# Designing a minibinder against a phosphohistidine phosphatase

A histidine flanked by arginines marks this site on a phosphohistidine phosphatase from Geodermatophilaceae. The starting binder has 67 residues. All structures and binding effects here are computed, and none has been checked by experiment.

Target: MAALLLIRHAQAGTAPLDVDRPLTGHGTEQARAIGAWLAERGLVPDRVVVSPARRAVQTWAAAAEGLGSAEPVIDPRIYDNTFDAVLAAIRETPEEVRCLAVVGHNPSIGGLASELAPGVDGFPAGGVAVFELTGTVAALAPGAATLRDVHLPGR

Starting binder: DRFVDRMKYYLKDGDDALGTVRAFLRRGKRHGYLDEAKRVARELIEELAREGVDVREYRELLEEAEN

This is the structural model for those sequences.
Amino acid sequence: MAALLLIRHAQAGTAPLDVDRPLTGHGTEQARAIGAWLAERGLVPDRVVVSPARRAVQTWAAAAEGLGSAEPVIDPRIYDNTFDAVLAAIRETPEEVRCLAVVGHNPSIGGLASELAPGVDGFPAGGVAVFELTGTVAALAPGAATLRDVHLPGR
Amino acid sequence: DRFVDRMKYYLKDGDDALGTVRAFLRRGKRHGYLDEAKRVARELIEELAREGVDVREYRELLEEAEN
């Protein structure tokens, strides 16, 4: 079975442009905790799609340390942050991919998680939702995904 | 109302505020309430400015929606 990991970037600081906002020190710790949490569960993505926002890139770079996952692909549609743009990116996932991670932003990441599992309420920075899929990643639809686990960082 | 409350909910932690405003305006346009969405977005942008947030990019989003 395939898996989908929906990941919201960790806590971010300030910059003159939003796209350039870096993780805080606490955000970097949150990002490393994501990686440890994934490794503990044997959840190693073979495709990773990341927003071009610096905070998202840094989140995955820190999470991926020692994980053995595929190199991330930067996709501006994730920074676009609409539900449709994130789905379009997911729909392009090759059929052979067994574990897709998407590193993005609210409201699109939290909104998608809620669509797939209505009991998901709130999606904090550094949060992860793990979905088990009955079909391919590209065939994602309501009823084809089961919420398997969540990682909700401490404050 | 619910639309405004949902936007405020996502703005609470501040980490994705620009993208949240963008999504809000696009939703208003798609669902036929762009004028109301623009008015609400202006109010929220003014609140952000009063809090010391640099709102240049937010104002650009609002200008784009007006075209």

Each variant is built on the running best and compared with it. Edits are always in the binder, and target residues are marked as such.

## Variant 1

Problem: What do G14Y in the loop and T20L in helix 2 do?

Solution: They are predicted to be deleterious. G14 originally grazes target R21, and T20 grazes target N81, N106 and P107. The variant cannot be placed reliably, leaving the cause unclear.

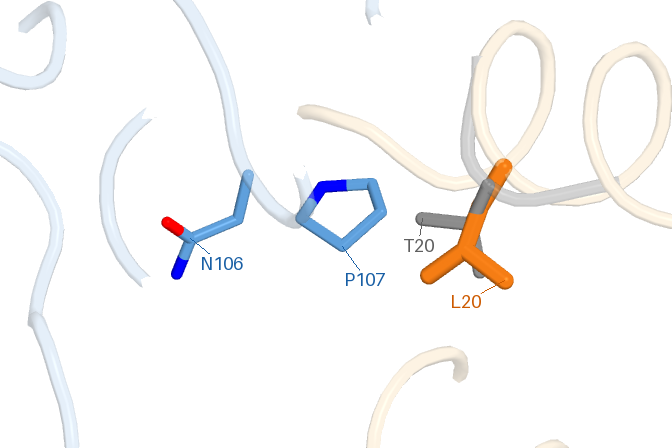
T20L near target N106 and P107, with the old side chain gray, the new one orange and target residues blue. Each close-up shows one of several predicted models, with close polar atoms joined by dashes; some don't hold up in repeat predictions, and the text doesn't count them.

## Variant 2

Problem: How does helix 2 take L18K and A23V?

Solution: The calculation strongly disfavors them. L18 rests against target D18, and A23 against target P107. Lysine might pair with that aspartate, but no dependable binding arrangement emerges.

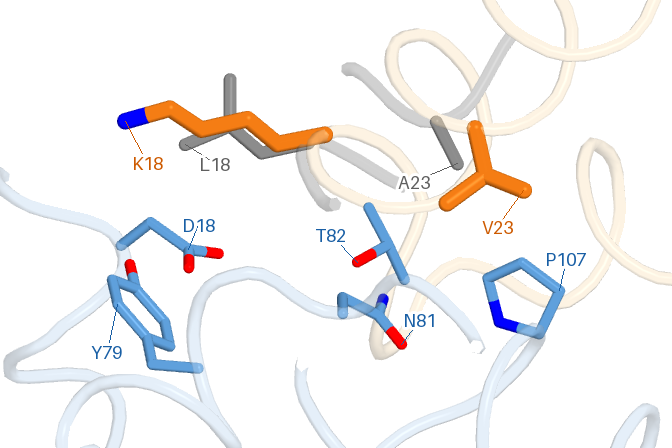
L18K and A23V with target D18, N81 and P107.

## Variant 3

Problem: What follows from Y10N in helix 1, with G19L and T20W?

Solution: The set is predicted to be neutral and is not kept. N10 gives up the tyrosine's packing against target N106 and P107. Meanwhile, L19 settles against target Y79, N81 and H105, and W20 against target P107, possibly compensating.

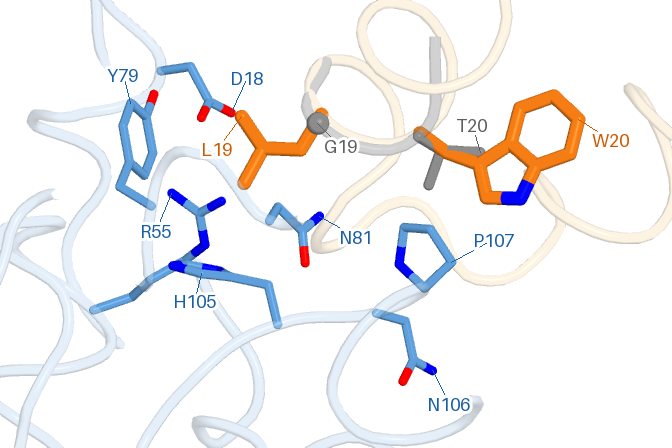
G19L and T20W with target Y79, N81, H105 and P107.

## Variant 4

Problem: How do D15L in the loop and R26M in helix 2 fare?

Solution: The predicted loss is large, with no reliable placement. Leucine cannot reproduce D15's salt bridge to target R21, a plausible cause, although R26's contact with target T82 is also at stake.

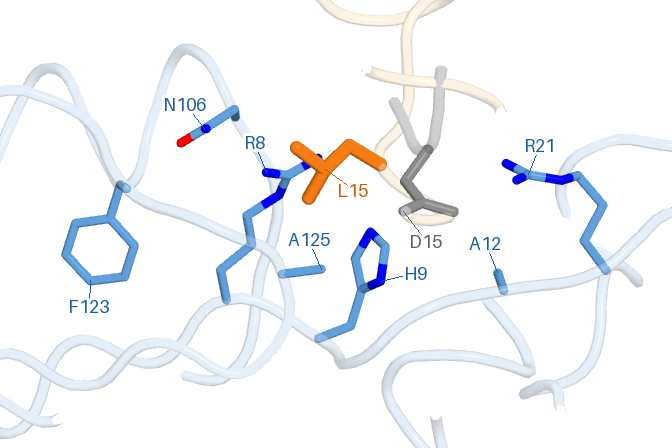
D15L, overlaid on the earlier pose, with target H9, A12 and R21.

## Variant 5

Problem: What about Y10W and R26K?

Solution: These are predicted to be neutral, so the starting binder remains the running best. W10 covers target N106 and P107 as tyrosine does. K26 still touches target T82 and adds a salt bridge to target D80, without evident benefit.

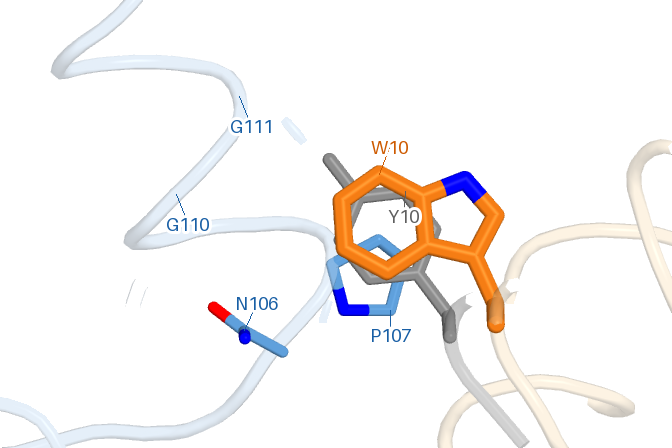
Y10W with target N106 and P107.

## Variant 6

Problem: How do T20L and R22L affect helix 2?

Solution: They are strongly disfavored by the calculation, and placement becomes uncertain. Both original residues touch the target only lightly, R22 at target Y79 and D80, so lost contacts explain little.

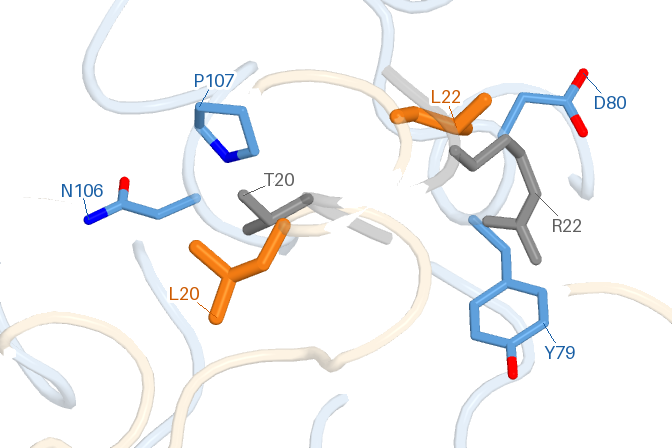
T20L and R22L with target Y79, D80, N106 and P107.

## Variant 7

Problem: What comes of K8L in helix 1, D15E and L18F?

Solution: A predicted gain makes this the running best. E15 retains the salt bridge to target R21 and the hydrogen bond to target A12's backbone. It trades contacts with target H9 and R55 for packing against target Q11 and A125, perhaps through its longer reach. F18 stays against target D18, and L8 makes no lasting contact. No single edit can take the credit.

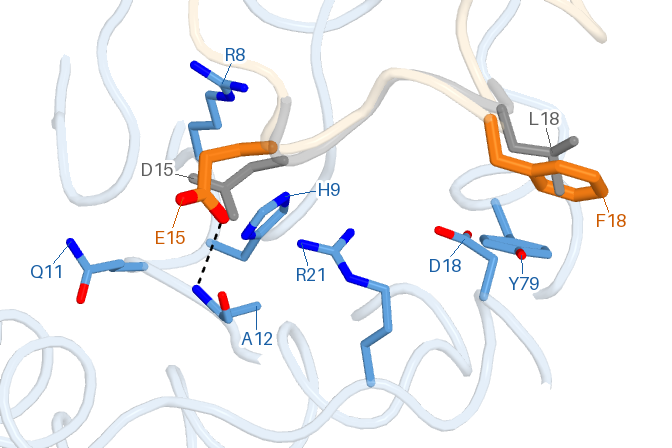
D15E and L18F with target Q11, A12, D18 and R21.

## Variant 8

Problem: Do K38V and E46R in helix 3 matter?

Solution: They are predicted to be beneficial and are carried forward. Neither position holds a contact before or after, so the effect may be indirect. Elsewhere, F24 now meets target P107, while R26 loses a salt bridge to target D80.

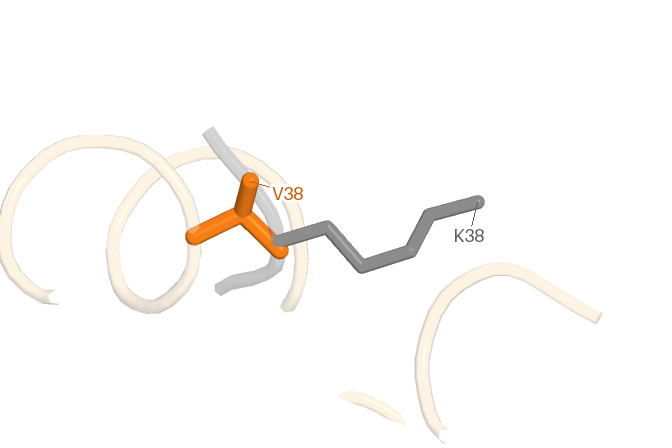
K38V, with no target residue close enough to draw.

## Variant 9

Problem: How do the loop edit D13G and R22K fare?

Solution: The calculation strongly disfavors them and finds no trustworthy arrangement. Glycine removes D13's salt bridge to target R8 and may loosen the loop. Lysine may not reproduce R22's hydrogen bond to target Y79's backbone.

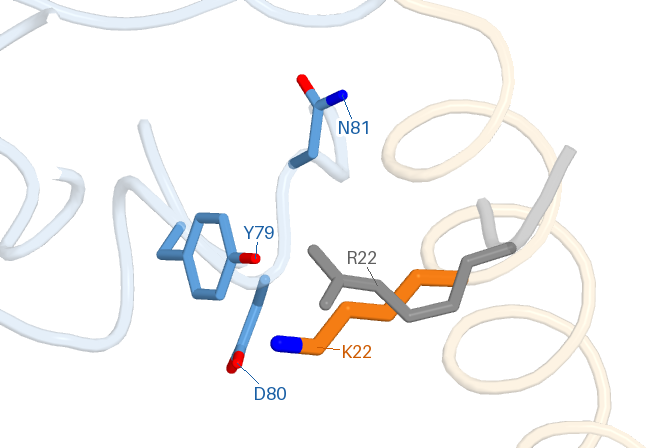
R22K with target Y79, D80 and N81.

## Variant 10

Problem: What happens with D13L and, in helix 4, E57K?

Solution: A large loss is predicted, with placement unresolved. Leucine offers target R8 no polar partner. Lysine reverses the charge of E57, which lies against target L17 and hydrogen-bonds to target D18's backbone. Either could be responsible.

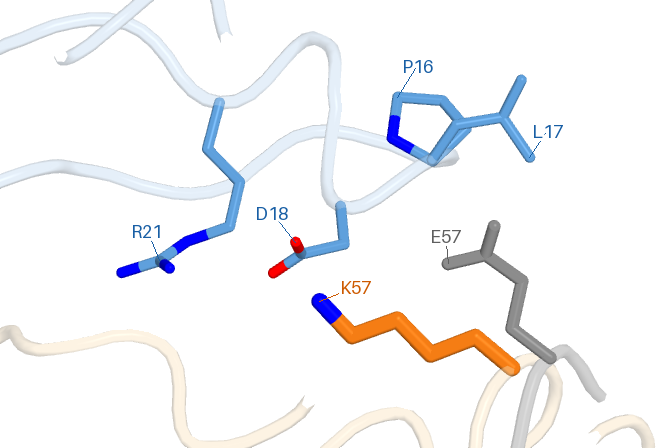
E57K, overlaid on the earlier pose, with target L17, D18 and R21.

## Variant 11

Problem: What do D13S and A23F do?

Solution: The pair is predicted to be neutral and is set aside. S13 replaces the salt bridge to target R8 with a hydrogen bond, suggesting that a small polar group can serve here. F23 spreads over target T82, F83 and P107, while F24 loses its hold on that proline.

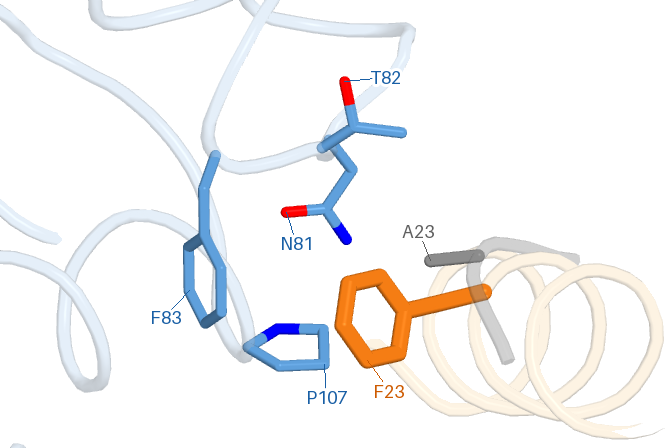
A23F with target T82, F83 and P107.

## Variant 12

Problem: How do R22K, A23N and the helix 4 edit E64D compare?

Solution: They are predicted to be strongly deleterious. K22 loses arginine's contacts with target Y79 and merely brushes target D80, while F24 leaves target P107. N23 hydrogen-bonds to target N81's backbone and meets target P107, apparently too little to compensate. Position 64 makes no steady contact either way.

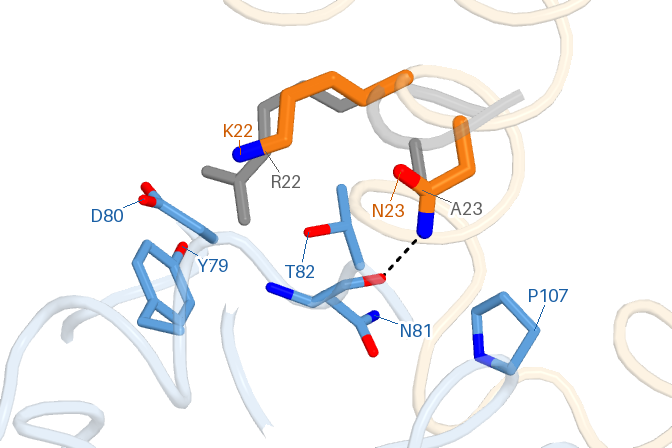
R22K and A23N with target Y79, D80, N81 and P107.

## Variant 13

Problem: How does the loop take D13V and E15Q?

Solution: The predicted loss is large, and the binder cannot be positioned with confidence. The edits remove the negative charges facing target R8 and R21, probably weakening the loop's attraction to this basic pocket.

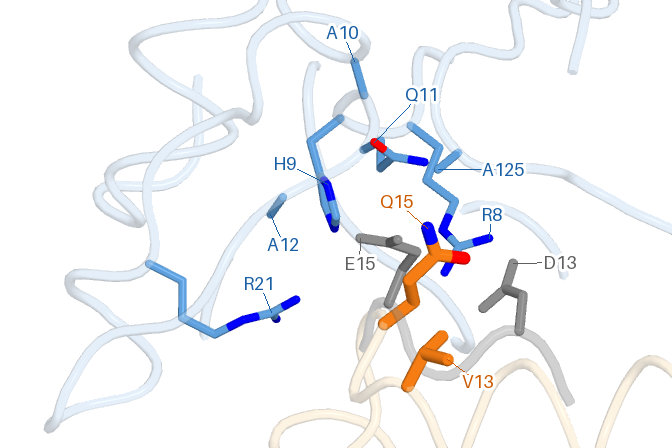
D13V and E15Q, overlaid on the earlier pose, with target R8 and R21.

## Variant 14

Problem: What results from E15D with T20V and R30E in helix 2?

Solution: The calculation strongly disfavors the set. D15 keeps the bridge to target R21 but loses target Q11 and A125. V20 only skims target P107, F24 leaves it, and Y9 loses its hydrogen bond to target G122's backbone. Position 30 has no steady contact. The loss fits a preference for glutamate at 15 without isolating it.

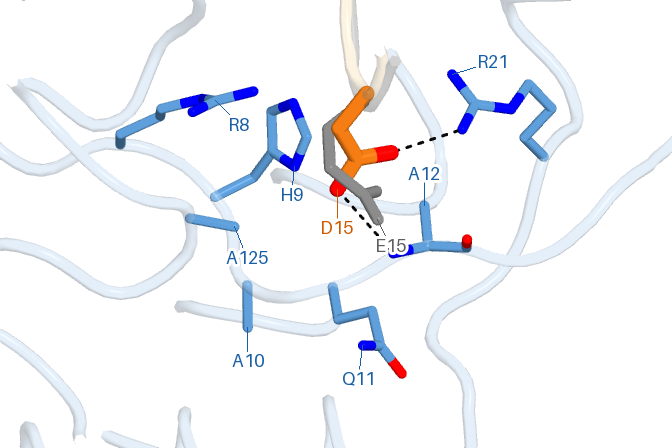
E15D with target Q11, A12, R21 and A125.

## Variant 15

Problem: What is the effect of the loop edit D16S with E57K?

Solution: A large predicted loss, with no dependable placement. D16 forms salt bridges to target R8 and R55 and hydrogen bonds to target H9, H105 and the N106 backbone, perhaps mimicking a phosphate. Uncharged serine is unlikely to sustain that network, though E57K may also contribute.

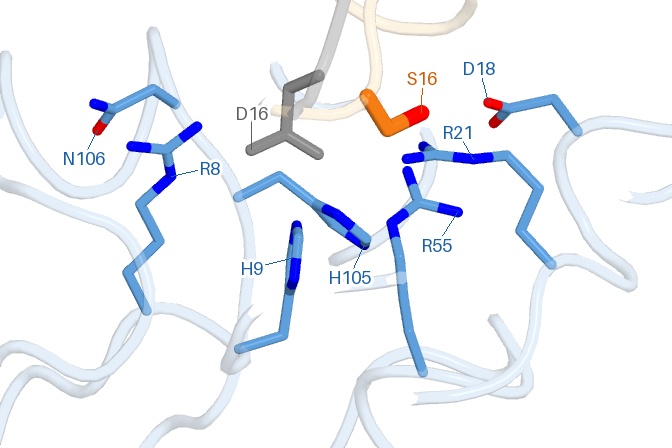
D16S, overlaid on the earlier pose, with target R8, H9, R55 and H105.

## Variant 16

Problem: What about D16Q and R22Y?

Solution: They are predicted to be strongly deleterious, leaving the arrangement uncertain. Glutamine can hydrogen-bond but lacks aspartate's charge for target R8 and R55. Tyrosine may also disrupt R22's contacts with target Y79.

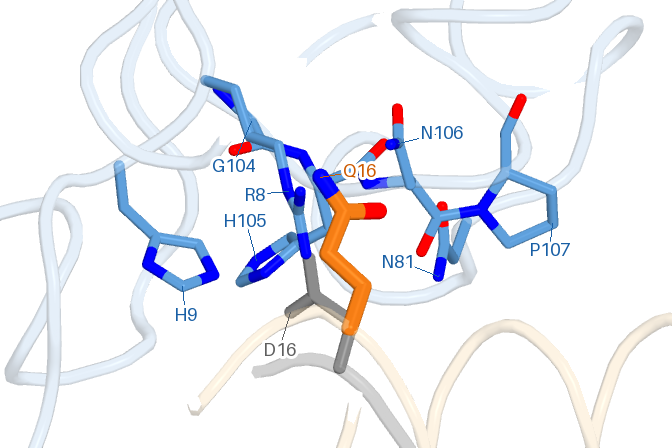
D16Q, overlaid on the earlier pose, with target R8, H9 and H105.

## Variant 17

Problem: How do Y10R and the helix 2 edit F24S fare?

Solution: The calculation strongly disfavors them and yields no reliable complex. Both original rings lie against target P107. Y10N appears in a neutral variant with added packing nearby, so removing aromatic cover without replacement may be the difficulty.

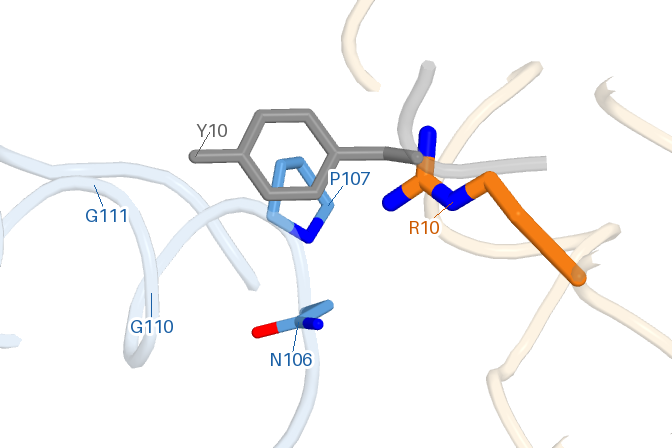
Y10R, overlaid on the earlier pose, with target N106 and P107.

## Variant 18

Problem: What follows from E15Y, R26Y and E57Y?

Solution: The predicted loss is large, and placement is unresolved. R26 scarcely reaches target D80, so likelier causes are losing E15's bridge to target R21 or disturbing E57's hydrogen bond to target D18's backbone.

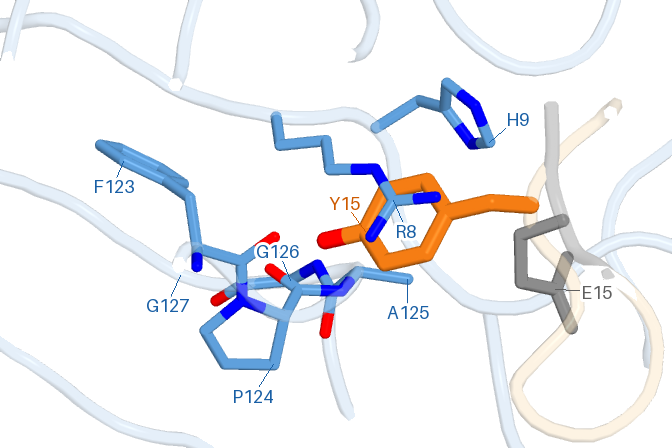
E15Y, overlaid on the earlier pose, with target R8, H9 and A125.

## Variant 19

Problem: What do R6E in helix 1 and D54P in a later loop do?

Solution: They are favored by the calculation and become part of the running best. Unlike the aspartate, P54 rests against target P16, and it may also stiffen its loop. Position 6 has no steady contact before or after. Their contributions are not separated.

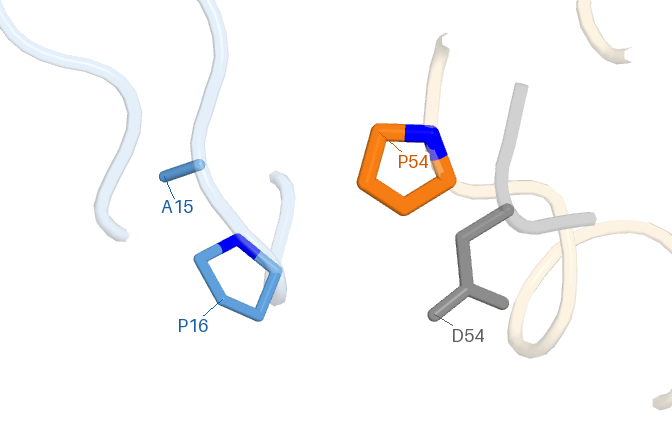
D54P with target A15 and P16.

## What this target wants

Variant 19 is the overall best, carrying R6E, K8L, D15E, L18F, K38V, E46R and D54P. Its interface is modeled with confidence, and it is strongly favored over the start by the calculation.

Final binder: DRFVDEMLYYLKDGEDAFGTVRAFLRRGKRHGYLDEAVRVARELIRELAREGVPVREYRELLEEAEN

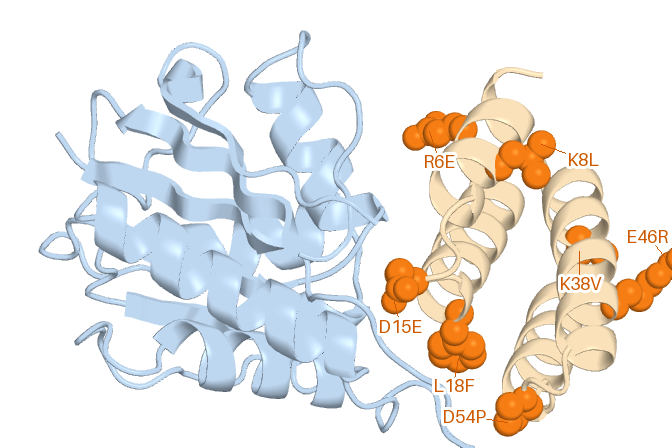
The final complex, with the target pale blue, the binder pale orange and changed side chains as orange spheres.

The predictions favor an acidic loop in the histidine and arginine pocket: D16 at its center, E15 facing target R21, and D13 facing target R8, where serine is tolerated alongside A23F.

Around the pocket, they favor rings: Y10 and F24 against target P107, F18 against target D18, and P54 against target P16. Y9, R22 and E57 supply hydrogen bonds to the target backbone at G122, Y79 and D18, respectively.

The predictions argue against removing the charge at 15 or 16, making 13 nonpolar, replacing R22 or E57, and placing leucine at 20. These cautions are inferences, since every variant combines edits.